The target was a STAS domain-containing protein from Streptomyces, or possibly one domain of it.

Target sequence: MTVNADRCHVEVQDQHEGIRVVVMAGEFDLDNAGPLRAAMDPQAPGVHRYVVDVSEVTFADSITLTILLQATLAREVVLAGPQPPHLAQLLRLTGADRVFAHAPSVAEGRTMVVPPR

Starting minibinder, 92 residues: GAEELAELIENVLAIFERVMIRGGVGFPPKYPEPGPPLTKGEIREALEEYEEQYKRLEELKKKEKDPKRLRIIESLLSHARDFMEELKKALQ

Predicted structure:
């Protein structure tokens, strides 16, 4: 849960059977990218899929997207949950909406088959 | 391969951030308080940077065989092409 004194919150809820669930909430920018970068480490041992709950993201910048795109170079990244309008537009403007797999929920993101292309 | 693409992702998105924060050439701003509009010099600099990243992406595309990396490269090429077009219009 995001603390009001902090503009963002990143939580690794679990890592099970090679799937890491990362919950993002709040406003993400350069000043607070460190926790997201750590949670999305492309070299994290034992992870083959990240399921990232984006439903509570209220703002994201290019650094945030860079972290997610760099993670998807190494591992599967599924963006889970309804996408808030600002994030959805950032993804569209950058073309990244076609790069990530999308799921309506974390539960579905864990189990979905990610097809090629 | 993957290290160069990671760098290109960062480079392209840094240019985009500069364009969007400053009131976006040809695109509506998404930020509540955009900075002052870009000068023509700043527009030319952003265009030159996009052109450099575009060239690097095209060369990387020729060597890349991984379908996911190719999708990322194509996404960045499409994005850069769109914004280069808007920046060129702004210089006219």
């Amino acid at each position: 849960m995001t603390v009001n004194a902090d503009r963002c919150h990143v939580e690794v809820q679990d890592q099970h059977e090679g799937i890491r669930v990362v919950v993002m909430a709040g406003e993400f920018d350069l000043d607070n990218a460190g926790p997201l970068r750590a949670a999305m480490d492309p070299q994290a041992p034992g992870v083959h899929r990240y399921v990232v709950d984006v439903s509570e993201v209220t703002f994201a910048d290019s650094i945030t997207l860079t972290i997610l795109l760099q993670a998807t170079l190494a591992r599967e990244v599924v963006l889970a949950g309804p996408q808030p309008p600002h994030l959805a537009q950032l993804l569209r403007l950058t073309g990244a909406d076609r790069v990530f797999a999308h799921a309506p929920s974390v539960a579905e993101g864990r189990t979905m088959v990610v097809p090629p292309r | 391969g993957a290290e160069e693409l990671a760098e290109l992702i960062e480079n392209v998105l840094a240019i985009f951030e500069r364009v969007m924060i400053r009131g976006g050439v040809g695109f509506p701003p998404k930020y509540p308080e955009p900075g002052p509009p870009l000068t023509k010099g700043e527009i030319r600099e952003a265009l030159e940077e996009y052109e450099e990243q575009y060239k690097r992406l095209e060369e990387l595309k020729k060597k890349e065989k991984d379908p996911k990396r190719l999708r990322i490269i194509e996404s960045l090429l499409s994005h850069a092409r769109d914004f280069m077009e808007e920046l060129k219009k702004a210089l006219q």

The site was mostly helical. One stretch of the target presented L65, T66, L69 and L73, and another contributed L90, L93 and T94, with G95 and V99 nearby. Around these lay loop residues F59 and D61, several polar side chains and the tail ending in R117. The starting binder met this surface with helix 1, the following loop and helix 3.

All structures and binding effects here were computed, not measured.

## Candidate 1: position 17

With E to V at position 17, predicted binding was far weaker than that of the starting design, the initial reference. Binder E17, on helix 1, had hydrogen-bonded to target S62 and rested against it, despite the nearby negative charge of target D61. The variant could not be placed reliably on the target. Valine has no polar group and its branched side chain is unfavorable in helices, either of which may have mattered.

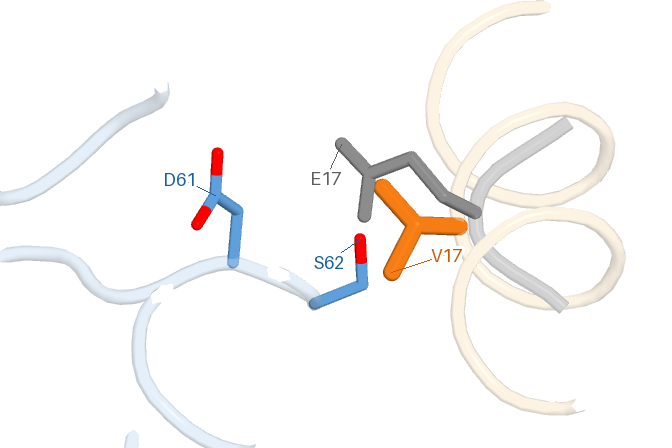
E to V at position 17 beside target D61 and S62, with the old side chain gray, the new one orange and target residues blue. Each close-up shows one of several predicted models, with close polar atoms joined by dashes; the text counts only contacts that most of the models share.

## Candidate 2: positions 13 and 69

When L to Q at position 13 was paired with R to F at position 69, the modelled hold loosened drastically. Binder L13 had nestled among target L65, T66 and T94, whereas binder R69 only grazed target L73. No dependable binding arrangement emerged. Putting an amide into a largely nonpolar contact seemed the likelier cause, though the substitutions were not separated.

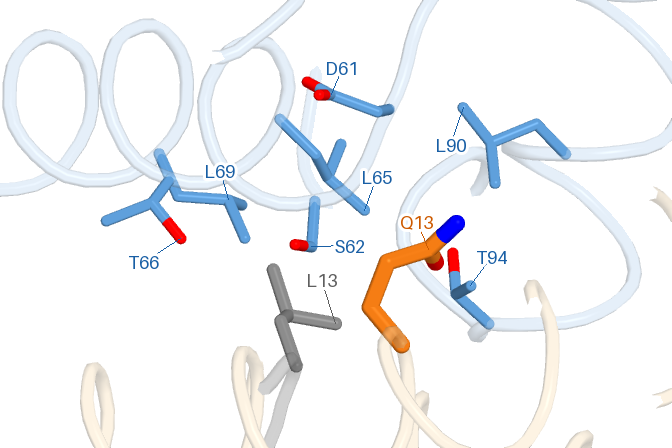
L to Q at position 13, among target residues including L65, T66 and T94.

## Candidate 3: position 68

On changing K to Q at position 68, predicted affinity increased. The lysine, on helix 3, had leaned on target T72, hydrogen-bonding to its side chain and to the backbone of target T72 and R75. Glutamine instead bonded to the backbone of target V99 and lay against target R117. A neutral amide plausibly suited this arginine-flanked region better than another positive charge. This candidate became the reference.

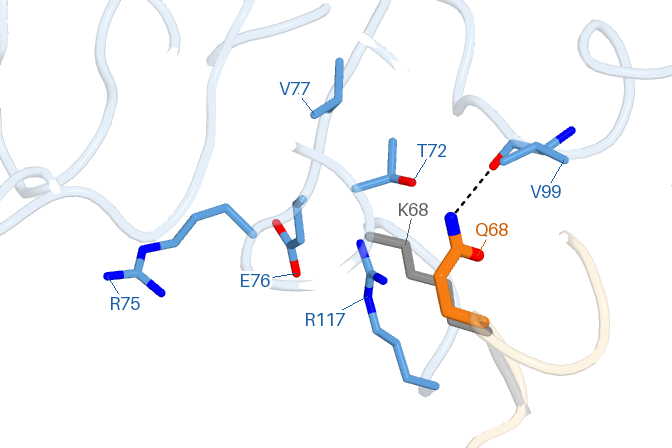
K to Q at position 68, with target residues including T72, R75, V99 and R117.

## Candidate 4: positions 16 and 78

The variant with F to M at position 16 and S to E at position 78 was modelled as a severely compromised binder. Binder F16 had covered target L90, L93 and T94, while binder S78 scarcely reached target R98. The new complex was too uncertain to interpret. Losing the broad ring over two leucines was a reasonable suspect, but the glutamate could not be excluded.

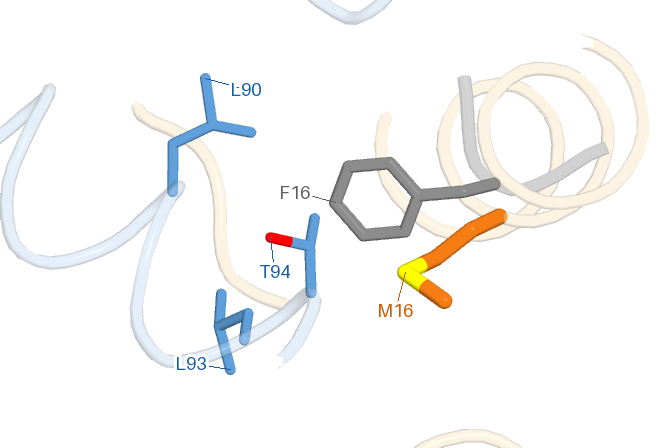
F to M at position 16, facing target L90, L93 and T94.

## Candidate 5: positions 30 and 75

For K to I at position 30 with S to A at position 75, computed binding was stronger than the reference's. In the binder's loop, K30 had touched target L93; I30 lay against target Q89 and made a backbone hydrogen bond to target H86. On helix 3, A75 stayed against target G95 while giving up serine's bonds to the backbone of target T94 and G95. Binder S78 also gained a hydrogen bond to target R98. Better seating of the loop or alanine's preference for helices could have contributed. Both substitutions were carried forward.

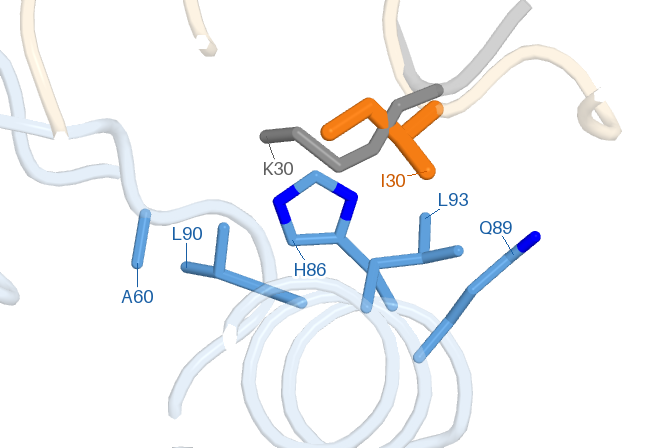
K to I at position 30, near target residues including H86, Q89 and L93.

## Candidate 6: position 79

With H to V at position 79, the binder's grip was predicted to loosen. The histidine, on helix 3, had contacted target T94 and hydrogen-bonded to the backbone of target L93. Valine kept only the T94 contact, and the bond from binder S78 to target R98 disappeared, although binder I30 now touched target L93. Valine was perhaps too short to replace the ring.

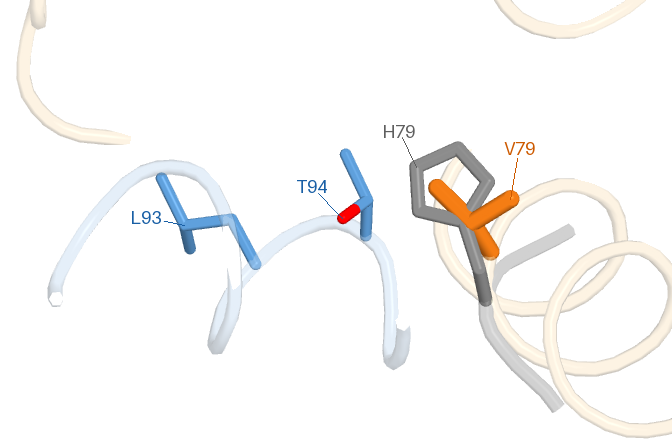
H to V at position 79, beside target L93 and T94.

## Candidate 7: positions 2, 9 and 10

Given A to L at position 2, I to F at position 9 and E to D at position 10, expected affinity decreased. Binder L2 gained contact with target L73, and D10 remained as peripheral as the glutamate. However, binder I9 had spanned target T66, L69, Q70 and L73, and F9 retained only the first two. Binder A6 also lost target Q70, and binder L13 lost target T66. The added bulk may have shifted helix 1.

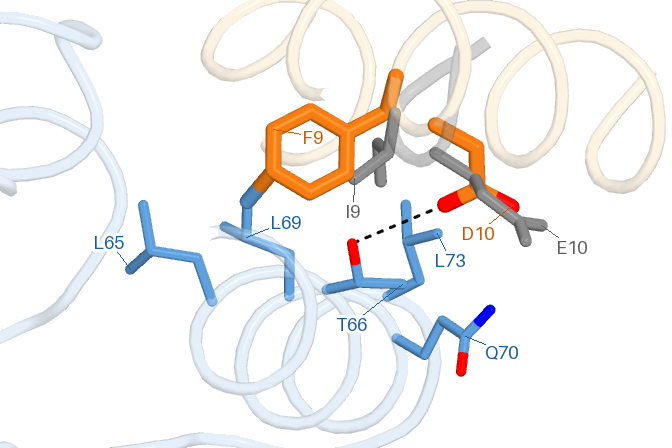
I to F at position 9 and E to D at position 10, with target L65, T66, L69, Q70 and L73.

## Candidate 8: positions 21, 66 and 72

Combining I to R at position 21, D to R at position 66 and I to V at position 72 gave a predicted improvement in binding. Binder V72 preserved isoleucine's contacts with target L73 and V99. The other two positions had lacked stable contacts; now binder R21 skimmed target F59 and D61, and binder R66 approached the like-charged target R117. Binder I30 settled against target L93, Q68 against target R117, and R71 hydrogen-bonded to the backbone of target P116. These indirect gains may have outweighed the repulsion, but no single substitution could be credited. All three entered the reference.

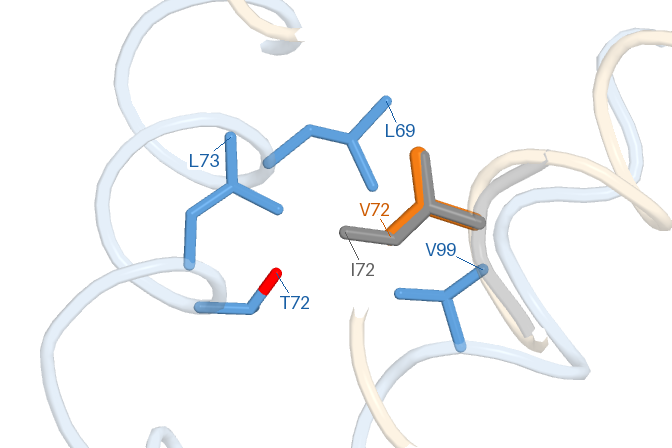
I to V at position 72, among target L69, T72, L73 and V99.

## Candidate 9: positions 45 and 69

With E to K at position 45 and R to M at position 69, predicted binding was on par with the reference, which was retained. Binder position 45, on helix 2, had no lasting target contact in either form. Methionine met target L73 more fully than arginine had, without evident benefit.

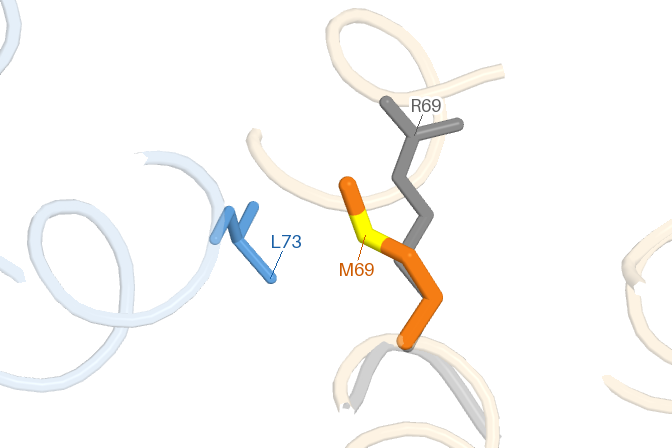
R to M at position 69, next to target L73.

## Candidate 10: position 31

After Y to F at position 31, the modelled hold stayed about the same. Both rings rested on target F59 and D61, suggesting that the hydroxyl of this loop tyrosine contributed little. The reference kept Y31.

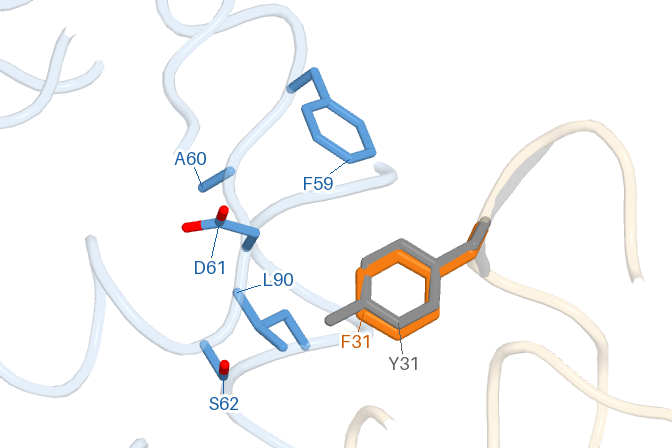
Y to F at position 31, with target residues including F59 and D61.

## Candidate 11: positions 10 and 31

With E to K at position 10 and Y to M at position 31, computed affinity hardly moved. Binder E10 had lain against target T66, while lysine only brushed target T66 and Q70. Binder M31 kept target F59 but not D61, and binder I30 lost target L93. These contacts appeared forgiving, even of a charge reversal and a lost ring. Neither substitution was kept.

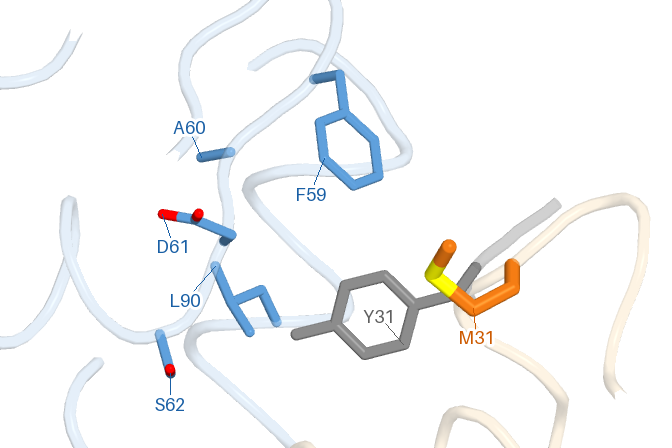
Y to M at position 31, with target residues including F59 and D61.

## Candidate 12: positions 31 and 79

The variant carrying Y to F at position 31 and H to F at position 79 was predicted to be equivalent to the reference and was not adopted. Binder F31 touched target D61 but no longer F59. Binder F79 exchanged histidine's hydrogen bond for packing across target L93 and T94. Meanwhile binder L13 lost target T94, and binder F16 lost target L90 and L93, as though the new ring competed for the same surface.

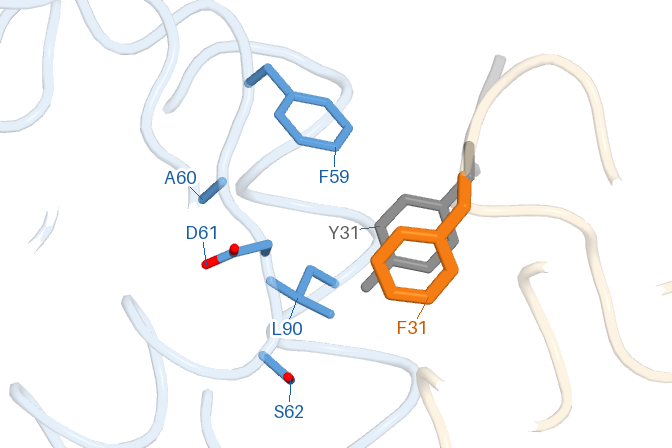
Y to F at position 31, beside target F59, A60, D61, S62 and L90.

## Candidate 13: positions 13, 32 and 83

For L to I at position 13, P to V at position 32 and F to D at position 83, modelled binding was weaker than the reference's. Binder I13 touched target S62 in place of L65, T66 and T94. Binder V32 lost proline's contact with target F59, and binder D83 lost a glancing one with target L93. Hydrogen bonds from binder E17 and H79 to the target backbone also went, though binder E10 gained one to target Q70. Leucine's shape probably mattered at position 13, but the other substitutions might also have disturbed the loop or fold.

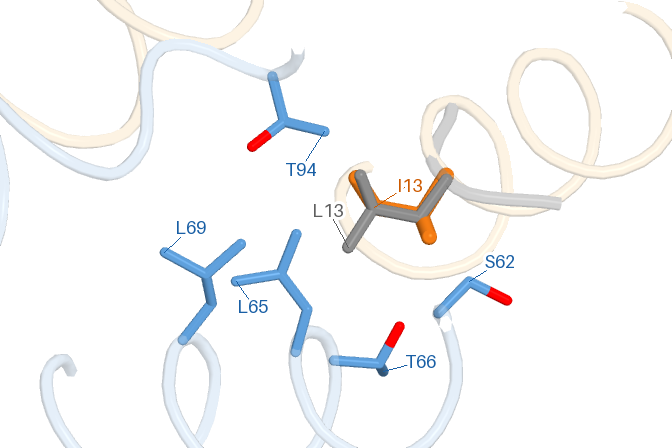
L to I at position 13, among target S62, L65, T66, L69 and T94.

## Candidate 14: positions 69 and 79

With R to N at position 69 and H to F at position 79, the grip was expected to hold steady, and the reference stood. Asparagine, like arginine, barely reached target L73. Binder F79 again covered target L93 and T94, while binder F16 lost both, along with target L90. Binder L13 gained contact with target S62, and the backbone of binder P29 bonded to target Q89. Gains and losses apparently balanced.

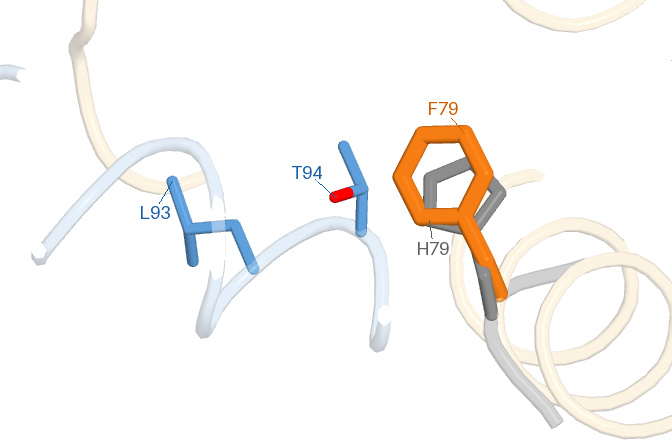
H to F at position 79, facing target L93 and T94.

## Candidate 15: positions 43 and 69

Following I to M at position 43 and R to K at position 69, predicted affinity stayed put, as did the reference. Binder position 43, on helix 2, made no persistent target contact, and lysine merely grazed target L73, so the interface had little reason to change.

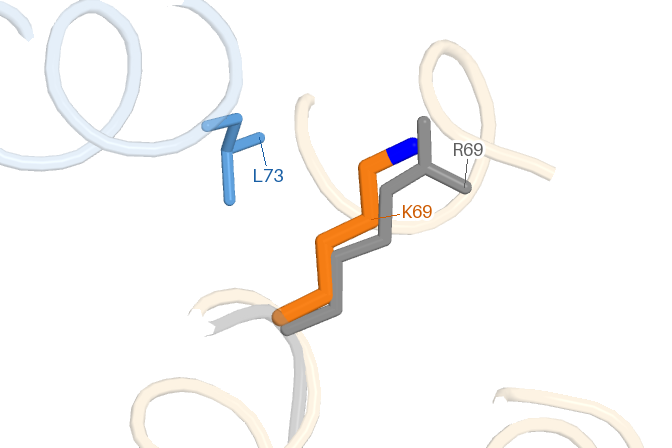
R to K at position 69, next to target L73.

## Candidate 16: position 17

The variant with E to R at position 17 was modelled as a match for the reference, without replacing it. Arginine turned the repulsion with target D61 into a salt bridge and stayed against target S62, but lost glutamate's hydrogen bonds there. Binder E10 and Y31 gained hydrogen bonds to target Q70 and D61 respectively, while binder I30 left target L93. The better charge pairing seemed only to repay what was lost.

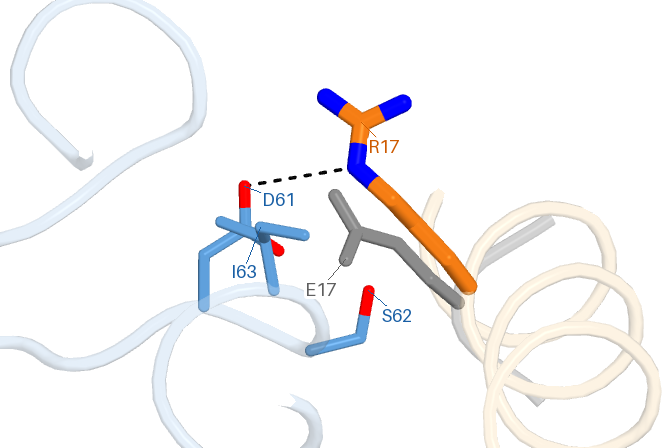
E to R at position 17, with target D61, S62 and I63.

## Candidate 17: positions 6 and 67

With A to E at position 6 and P to E at position 67, computed binding was level with the reference. Binder E6 kept alanine's packing and hydrogen bond with target Q70, understandably, since that bond used the binder's backbone. Binder position 67 moved from target R117 to P116. New contacts from binder E10 to target Q70 and binder R71 to target P115 brought no clear advantage, and the reference remained.

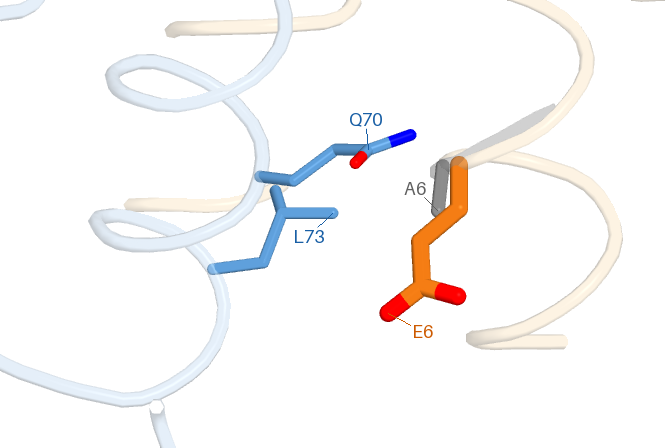
A to E at position 6, beside target Q70 and L73.

## Candidate 18: positions 6, 17 and 79

Given A to E at position 6, E to S at position 17 and H to F at position 79, the predicted hold was essentially unchanged. Binder E6 retained target Q70. Binder S17 hardly reached target D61 and S62, and binder R21 now formed a salt bridge with that aspartate. The backbones of binder L13 and P29 bonded to target S62 and Q89. Binder F79 spread over target L93 and T94, with the same losses at binder L13 and F16 as in candidate 12. Glutamate thus looked dispensable at position 17, at least in this background.

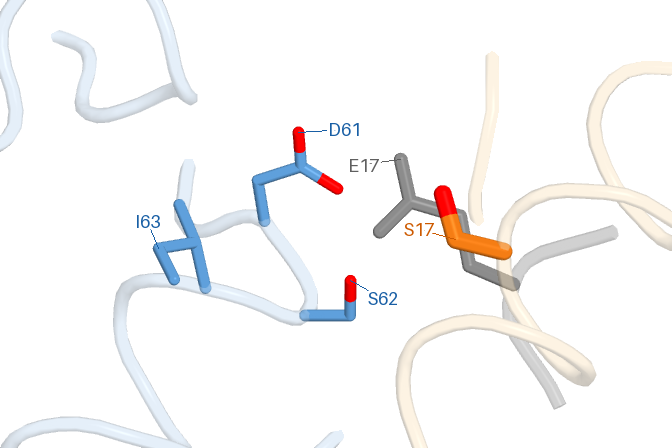
E to S at position 17, with target D61, S62 and I63.

## The best design and what the predictions favored

Candidate 8 ranked best overall, with a confidently modelled interface and predicted binding far better than the start. It carried binder R21, I30, R66, Q68, V72 and A75.

Final sequence: GAEELAELIENVLAIFERVMRRGGVGFPPIYPEPGPPLTKGEIREALEEYEEQYKRLEELKKKEKRPQRLRVIEALLSHARDFMEELKKALQ

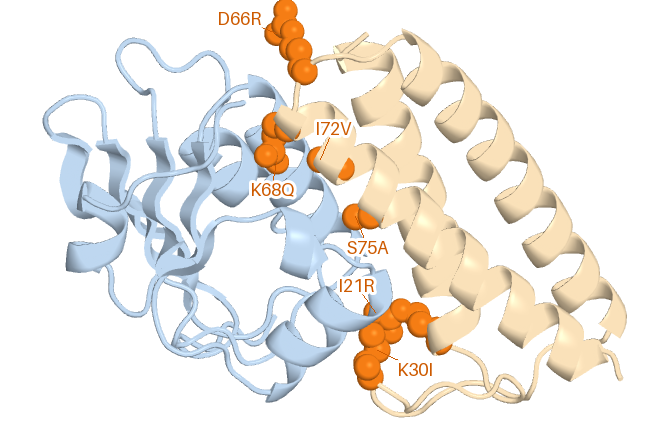
The final complex, with the target pale blue, the binder pale orange and side chains that differ from the start as orange spheres.

The predictions favored a closely fitted hydrophobic face on helix 1: binder I9 against target L69 and L73, binder L13 among target L65, T66 and T94, and binder F16 over target L90 and L93. Every candidate altering these positions fared worse, though always with other substitutions present. On helix 3, the clearest single preference was glutamine over lysine at position 68. The best design also placed compact nonpolar residues at binder positions 72 and 75, against target V99 and G95, and isoleucine at loop position 30, although these arrived in combinations.

Binder position 79 appeared to need a ring, histidine or phenylalanine, while position 17 accepted polar residues of either charge or none. Position 31 tolerated an aromatic residue or methionine, and positions 6, 10 and 69 generally allowed variety. The predictions argued against valine at 17 or 79 and, less directly, against extra bulk at 9, a polar or beta-branched residue at 13, and removing the ring at 16.